# A nanobody on a helical face: variants, questions and answers

The surface to be covered belongs to a DUF6514 family protein from Fournierella sp., and it is built mostly from helices, with a few loop residues at its edge. Greasy and charged side chains sit close together there, so a binder has to satisfy both. The binder is a nanobody, a single antibody domain that mainly uses three loops, CDR1, CDR2 and CDR3. Nothing here was tested in a laboratory; the structures and the effects on binding are all model predictions.

Target: MKQGKIALPGQMWQYEAVEERVTRPDLGEYATWGLRVRTAEGNVILHDVSVERHFVEQLAGLLNDQQLEPVHLEEMVNEFMSYPEELEKALAKAQAEKI

Starting binder: QVQLQESGGGLVQPGGSLRLSCAASGDISRLFDMGWYRQSPGKQRELVATIFSGGSTKHVYSVKGRFTISRENAKNAWYLQMNSLKPEDTGVYYCHALDRSLRRSWGQGTQVTVSS

The two are predicted to dock like this:
């Protein structure tokens, strides 16, 4: 473990909530919020995560704090959308253990 | 806190197989993601495969079709079946767990060496 460790700029994933405009035939145009992650290979966007800006901003904050790899992103988002109370628990734990 | 312990590494010839095991203990009730990373000399640690609490899996492209991650809920264990091993699979393999607060736990690592 110790011998192969080097500085890892690519492990500094940067997540942010991004506003998106969507148009639905039955609902017209409205704002929604996606997640963008900046990686060494470019930006990846998970679109239309929630219409609730605060939820997506809290999620982005948690992902930044924990440096979650983008490969986990879709499954993790699905989990928190299905169990929103888990996001609140995760945020509380992250605040209590700020490093 | 979650404690992880790997087993099953070793030396194997190209084309051979190994099965890695990871046993989890401690505060394991909230694990979300269980998986394997590897680190080759001079390279960064990279994801190999992961299995989520809902049962879906992901494998990196270089091992897809050759490695299979699986999970045994009754034993709080997960496994990496590695078939058709190549010299480039050589490295230290780490068991990894992510809980629902996105906190990580790592095993100590087990050496896998693929050489004639």
């Amino acid at each position: 473990m110790k011998q192969g460790k080097i500085a890892l700029p690519g492990q500094m994933w940067q997540y942010e909530a991004v506003e998106e405009r969507v148009t639905r035939p039955d609902l017209g145009e409205y704002a929604t919020w996606g997640l963008r992650v900046r990686t060494a290979e470019g930006n990846v966007i998970l679109h239309d995560v929630s219409v609730e800006r605060h939820f997506v901003e809290q999620l982005a904050g948690l992902l930044n704090d924990q440096q979650l790899e983008p490969v986990h992103l879709e499954e993790m988002v699905n989990e928190f959308m299905s169990y929103p109370e888990e996001l609140e628990k995760a945020l509380a734990k992250a605040q209590a253990e700020k490093i | 806190q979650v404690q992880l312990q790997e087993s099953g590494g070793g030396l194997v010839q190209p084309g051979g197989s190994l099965r890695l095991s990871c046993a989890a203990s401690g505060d394991i009730s909230r694990l979300f993601d269980m998986g394997w990373y590897r680190q080759s000399p001079g390279k960064q640690r990279e994801l190999v495969a992961t299995i989520f609490s809902g049962g879906s899996t992901k494998h990196v492209y270089s091992v897809k079709g050759r490695f299979t991650i699986s999970r045994e809920n009754a034993k709080n264990a997960w496994y990496l079946q590695m078939n058709s091993l190549k010299p480039e699979d050589t490295g230290v393999y780490y068991c990894h767990a992510l809980d629902r607060s996105l906190r990580r736990s790592w095993g100590q690592g087990t050496q896998v060496t693929v050489s004639s």

Residues are counted straight along each chain, not by an antibody numbering scheme. On the target, the greasy part of the surface includes L62, L63, L68, V71, M76 and F80. Acidic residues E69, E75, E79 and E86 lie among them, with H72 and Y83 nearby and the basic K93 further along. Loop residues L8, P9 and G10 complete the edge.

Each variant is compared with the baseline, the best design so far, and replaces it only if predicted to bind better. The starting binder is the first baseline. The model finds no reliable placement for it on the target, so its residues cannot yet be assigned contacts.

## L98A

L98 lies in the binder's CDR3. With the baseline unplaced, its partners are unknown. Alanine keeps the side chain nonpolar but makes it much smaller. Would L98A tighten or loosen the grip on the target?

Loosen it, by prediction, and the baseline stays. A98 has no dependable contacts either, so the model does not show why. Lost greasy bulk is a possible reason, whether that bulk serves the target or the loop itself.

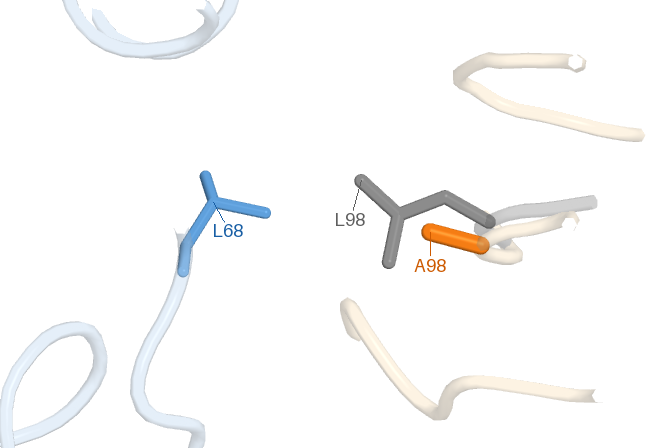
Close-up of L98A, with the old side chain in gray, the new one in orange and target residue L68 in blue. In every panel, a dashed line is a polar contact in that particular model; the text goes by what most predictions agree on, which may be fewer bonds.

## R100S

R100, also in CDR3, is long and positively charged, and its contacts in the baseline are equally unknown. Serine is short and neutral. Is R100S an upgrade over the running best for binding?

No, it's a predicted downgrade, and the baseline is kept. S100 cannot be placed with confidence. The target surface is rich in glutamates, so losing a positive charge may be what hurts.

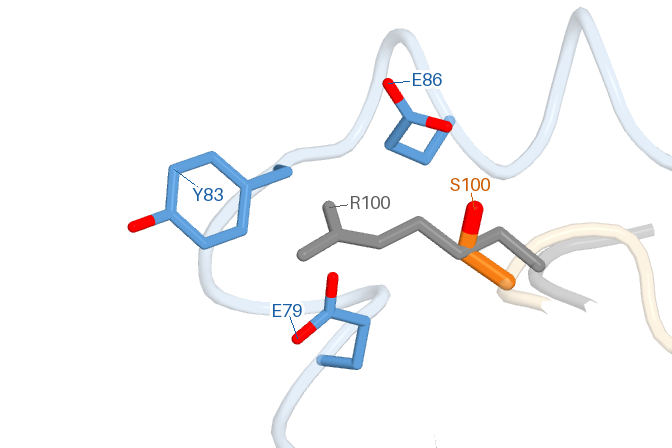
Close-up of R100S near target residues E79, Y83 and E86.

## L102Y with R104T

Two CDR3 residues change together. At 102, a greasy leucine becomes a larger aromatic residue with a hydroxyl; at 104, a charged arginine becomes a small, neutral threonine. Neither original residue has known contacts. Estimate whether the pair improves, impairs or maintains binding.

It likely impairs binding, according to the model, so the baseline does not change. Neither new side chain gets a reliable position. The loss could come from either substitution or from both, and this variant cannot separate them.

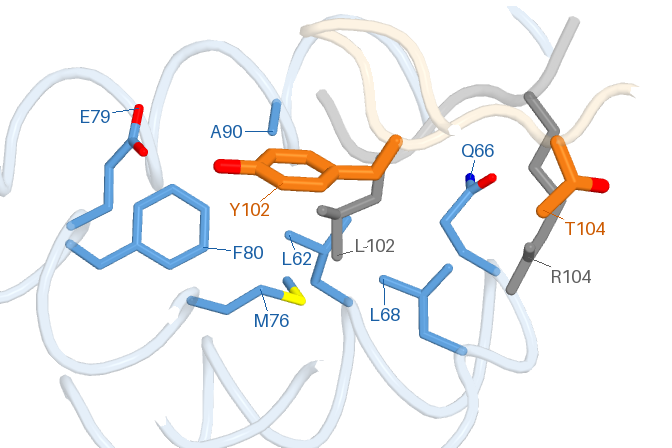
Close-up of L102Y and R104T, with target residues including L62, Q66, E79 and F80.

## K58I

K58 is in CDR2, and what it touches is still unknown. Isoleucine replaces its flexible, charged chain with a compact, greasy one. Pick the right word for the K58I variant's binding: stronger or weaker?

Weaker, the model predicts, and the baseline holds. I58 has no clear contacts, so the structure offers no explanation. The result says only that greasiness at 58 does not help here.

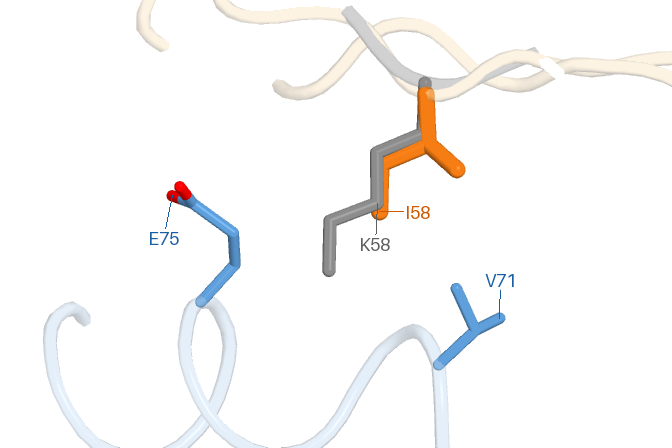
Close-up of K58I near target residues V71 and E75.

## L102V

Position 102 returns, now with a gentler change: valine is greasy like leucine but slightly smaller. L102 still has no assigned partners in the baseline. Does L102V tighten or loosen the predicted grip?

Neither, likely; the two are predicted to be about equal, and the baseline remains. Yet V102 does find a place, against the target's L62, L63, Q66, M76 and F80. Valine probably keeps enough of leucine's greasy character to suit this largely nonpolar pocket.

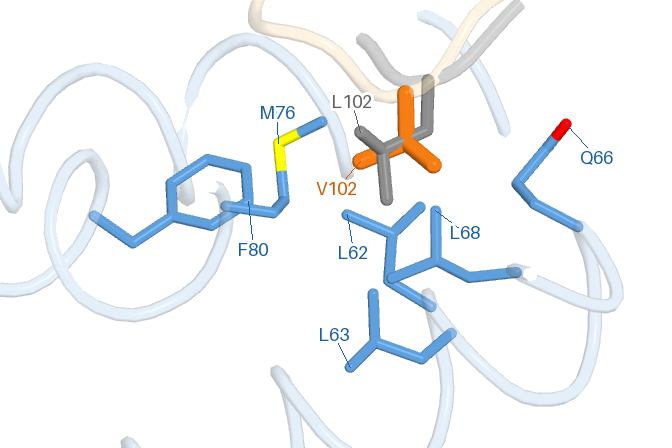
Close-up of L102V among target residues L62, L63, Q66, L68, M76 and F80.

## F32W

F32 sits in CDR1, its contacts not yet known. Tryptophan is also aromatic, but bigger. Is F32W an upgrade for binding?

No, it's a sideways move by prediction, and F32 stays in the baseline. W32 lies against the target's M76 and E79. The shared aromatic character may explain why the swap costs little, while the added size brings no predicted benefit.

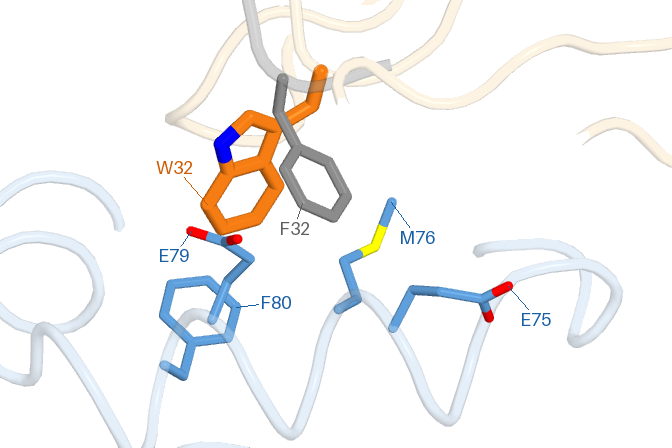
Close-up of F32W near target residues E75, M76, E79 and F80.

## R30I

R30 is another CDR1 residue without known contacts. Isoleucine removes its charge and much of its length. Will R30I improve, impair or maintain binding?

It likely maintains it, in the model's estimate, and the baseline carries on. I30 has no trustworthy contacts. A plausible reading is that the charge at position 30 matters little to binding.

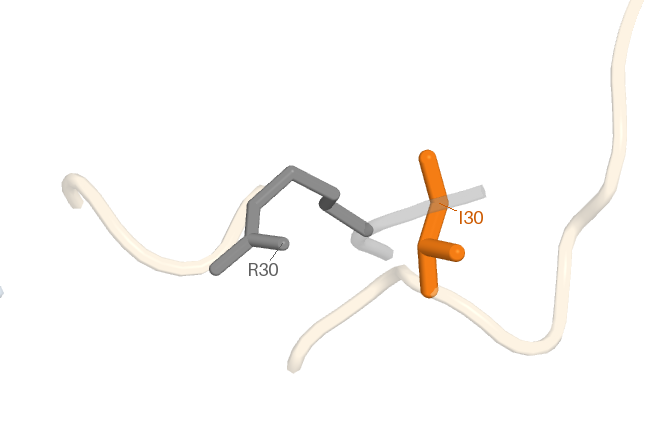
Close-up of R30I, with the old binder laid onto the new pose and no target residue close enough to be drawn.

## R30K

The same CDR1 arginine now becomes lysine, which keeps the positive charge. The partners of R30 remain unknown. Stronger or weaker binding for R30K?

Neither; about equal, the model predicts, so the baseline stands. K30 is not confidently placed. Keeping the charge and removing it give the same answer, which fits a position that contributes little.

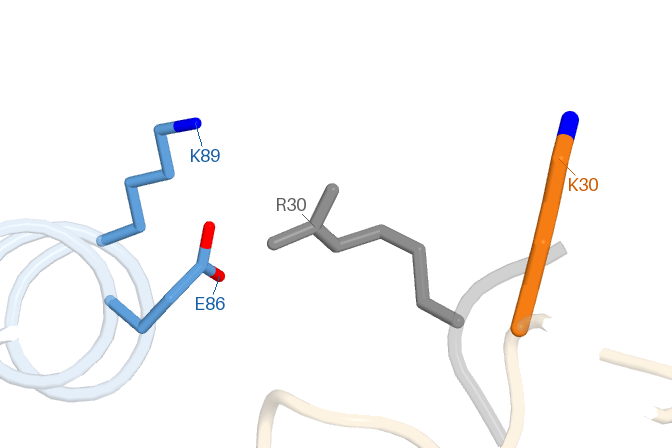
Close-up of R30K near target residues E86 and K89.

## L102P

At CDR3 position 102, proline replaces leucine, whose own contacts in this baseline are unresolved. Proline is nonpolar too, but its ring restricts the backbone. Would L102P tighten the grip or loosen it?

Loosen it, the prediction says, and leucine is retained. P102 has no reliable contacts. Since valine is tolerated here, the likely problem is proline's rigidity rather than a lack of greasiness.

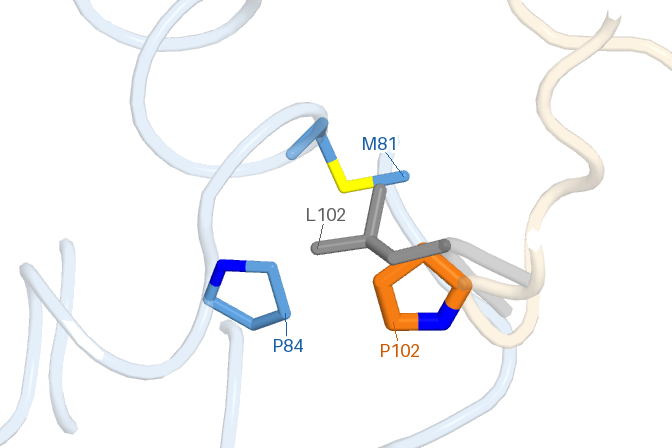
Close-up of L102P near target residues M81 and P84, with the old binder laid onto the new pose.

## F52Y

F52 belongs to CDR2, and its partners are unknown. Tyrosine keeps the aromatic ring and adds a hydroxyl. Is F52Y an upgrade over the running best?

Yes, it's an upgrade, and a large one by prediction. F52Y is carried forward into a new baseline. Y52 rests against the target's H72 and E75 and forms a hydrogen bond with H72. The added hydroxyl, which allows that bond without giving up the ring, is the likely reason.

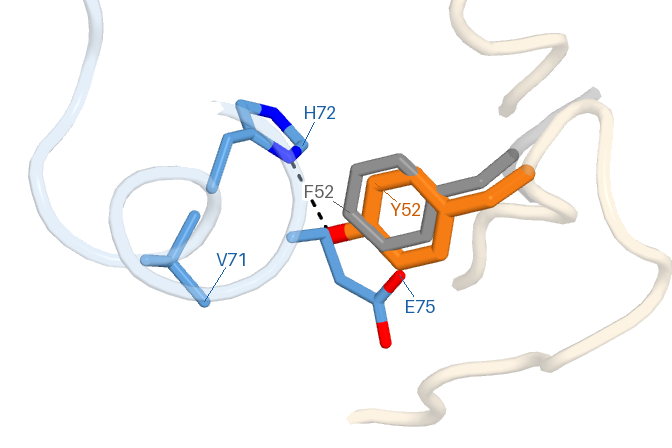
Close-up of F52Y near target residues V71, H72 and E75.

## L102Y on the Y52 baseline

The baseline now has a usable pose, so L102 in CDR3 can be described: it nestles against the target's L62, Q66, L68 and M76. Tyrosine is tried here again, this time without a change at 104. Does L102Y improve, impair or maintain binding?

It likely impairs it, and the predicted loss is large. The baseline is unchanged. Y102 has no dependable contacts. Tyrosine is bulkier and more polar than leucine, and probably suits this greasy pocket poorly.

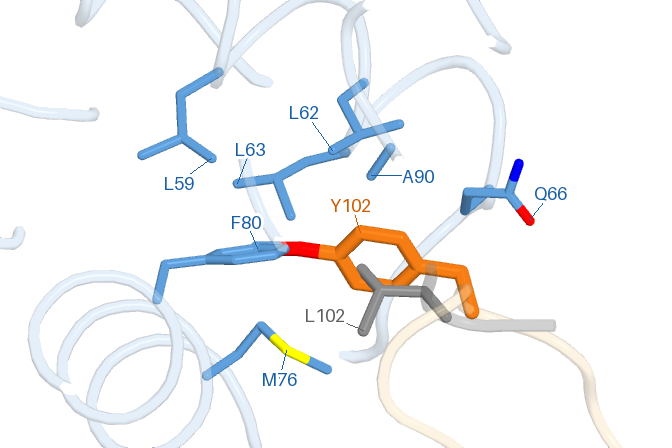
Close-up of L102Y, with target residues including L62, L63, Q66, M76 and F80.

## S101T with R103N

Both residues are in CDR3. S101 touches the target's A90 and K93. R103 leans on K93, although both are positively charged, and forms a salt bridge with E97. Threonine adds a little bulk at 101; asparagine removes the charge at 103. Is the pair's binding stronger or weaker?

Neither; the prediction is about equal, and the baseline stays. T101 meets K89 and A90, while N103 forms a hydrogen bond with K93. Elsewhere, F32 reaches H72, S53 bonds to E79 and R100 meets E79, but Y37 loses its hydrogen bond to H72. These gains and losses may roughly cancel.

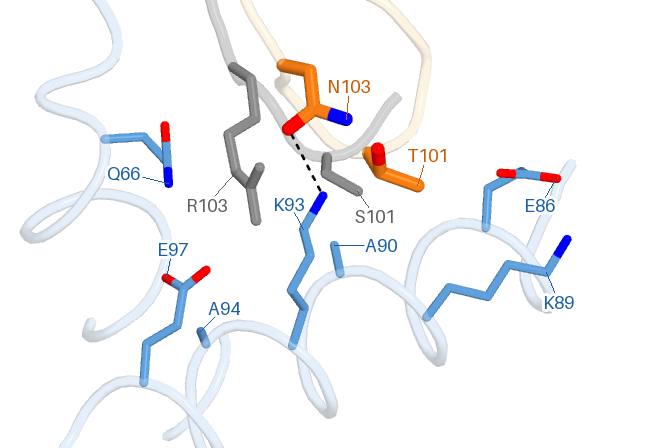
Close-up of S101T and R103N, with target residues including K89, A90, K93 and E97.

## F32N

In this baseline, CDR1's F32 lies against the target's E75, M76 and E79. Asparagine is smaller, polar and not aromatic. Would F32N tighten or loosen the grip?

Loosen it, and by a wide margin in the prediction, so F32 is kept. N32 touches only M76, and R104 loses its hydrogen bond to the backbone of Q66. New contacts appear, including an R30 salt bridge with E86 and a D33 hydrogen bond with H72, but they do not rescue the variant. The likely cause is the lost aromatic surface, which tryptophan preserves.

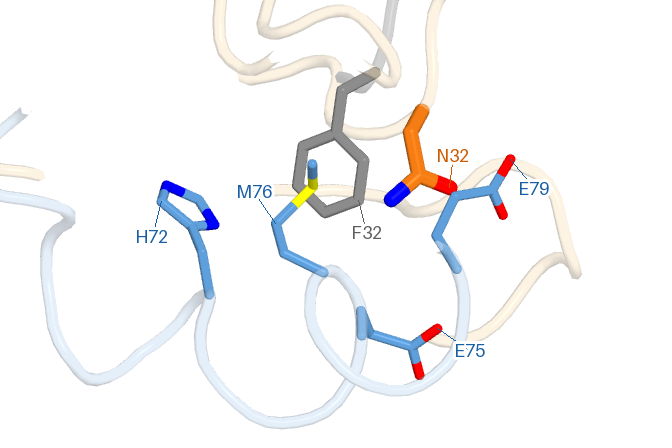
Close-up of F32N near target residues H72, E75, M76 and E79.

## K58I with L102G

K58 in CDR2 forms a hydrogen bond to the backbone of the target's V71, and L102 in CDR3 fills its place against L62, Q66, L68 and M76. Isoleucine cannot make that side-chain bond, and glycine has no side chain to offer. Is the pair an upgrade?

No, it's a downgrade, predicted to be a large one. The baseline survives. Neither new residue is confidently placed. Both changes remove something useful, so the loss cannot be assigned to one of them.

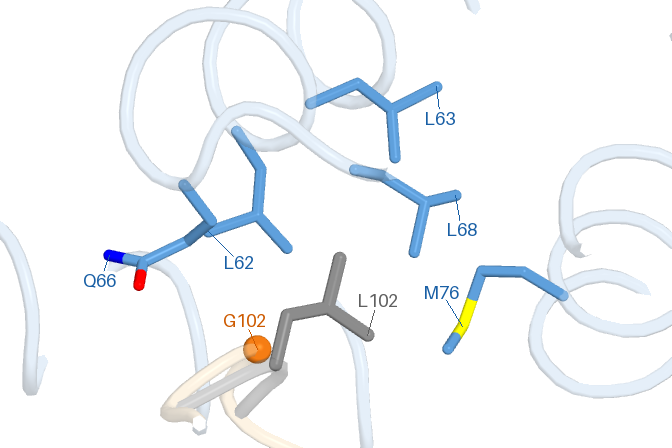
Close-up of L102G near target residues L62, L63, Q66, L68 and M76, with the variant laid onto the earlier design's pose.

## D33E with Y52G

D33 in CDR1 has only slight contact with the target's H72. Y52 in CDR2 forms its hydrogen bond with H72 and lies against H72 and E75. Glutamate lengthens the acid at 33, while glycine strips position 52 bare. Estimate the effect on binding.

The pair likely impairs it, by prediction, and the baseline remains. The binder's pose shifts. E33 bonds to the backbone of E69 and rests on H72, but G52 makes only marginal contact with H72 and E75. R30 gains a salt bridge with E86, while Y37 loses hydrogen bonds to E69 and H72. Losing the tyrosine side chain is a plausible cause, though the two changes are not separated.

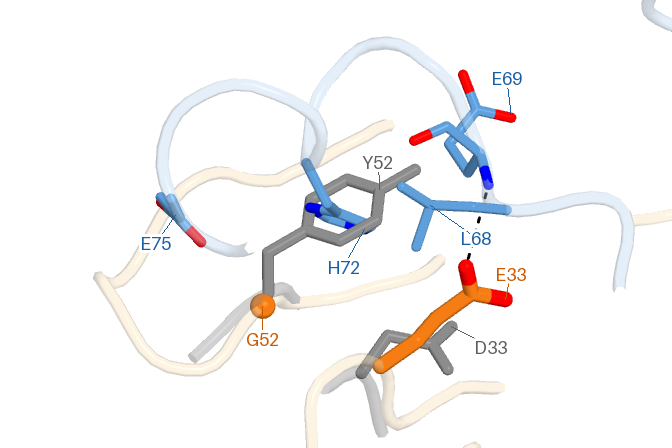
Close-up of D33E and Y52G near target residues L68, E69, H72 and E75, with the old binder laid onto the new pose.

## D33L with S56K

D33 still only grazes the target's H72, and S56 in CDR2 forms a hydrogen bond with E75. Leucine replaces an acid with a greasy side chain; lysine brings length and a positive charge. Stronger or weaker?

Stronger, the model predicts, and both substitutions enter the new baseline. L33 lies against H72, and K56 forms a salt bridge with E75. S101 also gains a hydrogen bond to K93, while contacts from Y37 to H72, L47 to V71 and R103 to K93 disappear. Opposite charges at 56 and E75 offer a likely reason, but the share owed to L33 is unknown.

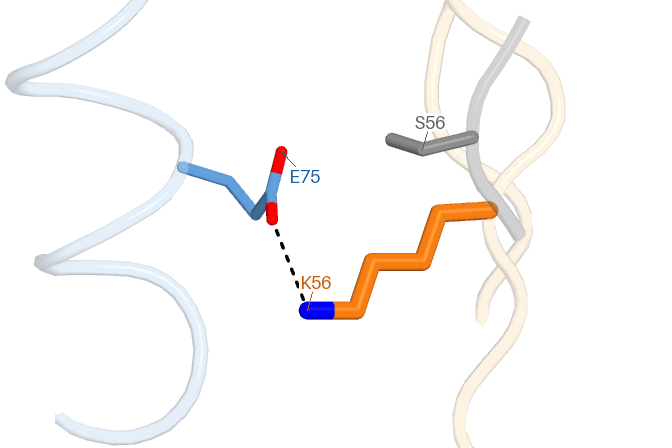
Close-up of S56K near target residue E75.

## K58Y

K58 again forms its hydrogen bond to the backbone of the target's V71. Tyrosine exchanges the charged chain for an aromatic ring with a hydroxyl. Would K58Y tighten or loosen the grip?

Tighten it, by prediction, and Y58 joins the baseline. The old hydrogen bond gives way to contact between Y58 and V71, and R100 now also lies against E79 and Y83. The broad aromatic ring probably suits V71. Isoleucine brings no such contact in its variants, so greasiness alone does not seem to be enough.

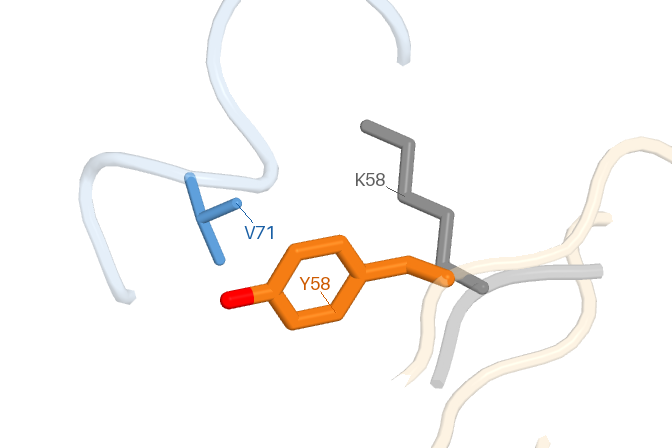
Close-up of K58Y near target residue V71.

## L33F with R100K

L33 in CDR1 rests on the target's H72. R100 in CDR3 is busier: it touches E79, Y83 and E86, with a salt bridge to E79 and a hydrogen bond to Y83. Phenylalanine is larger and aromatic; lysine keeps the charge of arginine but not its broad, flat end group. Is the pair an upgrade?

No, it's a predicted downgrade, and the baseline is kept. F33 still meets H72, and K100 keeps the salt bridge with E79 but loses its other contacts. S53 also loses its hydrogen bond to E79. Arginine's larger end group may be what is missed, though the change at 33 could contribute.

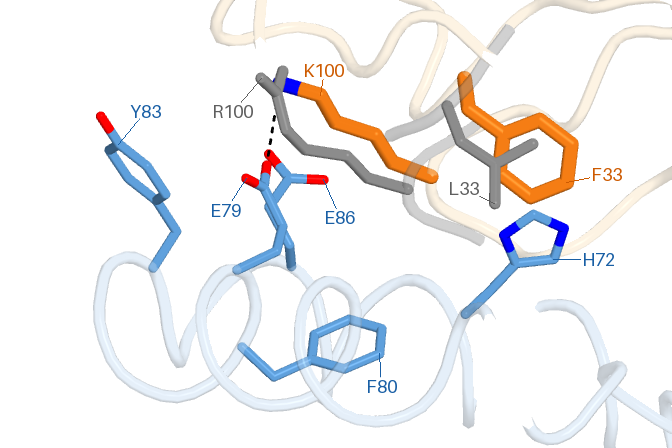
Close-up of L33F and R100K near target residues H72, E79, F80, Y83 and E86.

## The final baseline

The best design overall carries F52Y, D33L, S56K and K58Y. It is predicted to bind far better than the starting binder, and the model has moderate confidence in its interface.

Final binder: QVQLQESGGGLVQPGGSLRLSCAASGDISRLFLMGWYRQSPGKQRELVATIYSGGKTYHVYSVKGRFTISRENAKNAWYLQMNSLKPEDTGVYYCHALDRSLRRSWGQGTQVTVSS

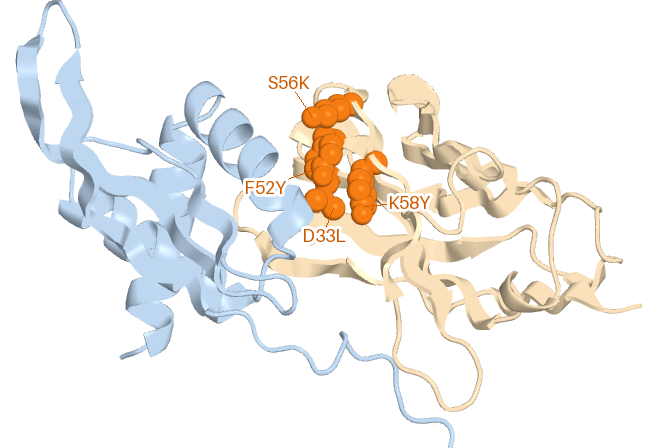
The whole final complex, with the target in pale blue, the binder in pale orange and the side chains that differ from the start as orange spheres.

## What this target wants from a binder

The predictions favor a greasy center surrounded by well-placed polar and charged groups. In CDR3, position 102 needs a compact, flexible aliphatic side chain to meet L62, Q66, M76 and F80. Leucine serves, and valine looks about equal in its one variant. Tyrosine and proline are disfavored, and glycine fares badly alongside K58I. Position 32 wants an aromatic residue against E75, M76 and E79; asparagine is a poor choice.

In CDR2, tyrosine is favored at 52, where it combines ring contact with a hydrogen bond to H72. It is also favored at 58, beside V71, where isoleucine is best avoided. Leucine at 33 and lysine at 56 are favored as a pair, with K56 facing the acidic E75.

Arginine is the safest choice at 100, near E79, Y83 and E86. Serine is disfavored, and lysine is doubtful because it was only tried together with L33F. R104 bonds to the backbones of Q66 and Q67 and forms a salt bridge with E69, so it looks worth keeping, though it was never changed alone. L98 also seems worth keeping, for reasons the contacts do not reveal.

Position 30 appears tolerant, as does the S101T and R103N pair, so changes there promise little by themselves.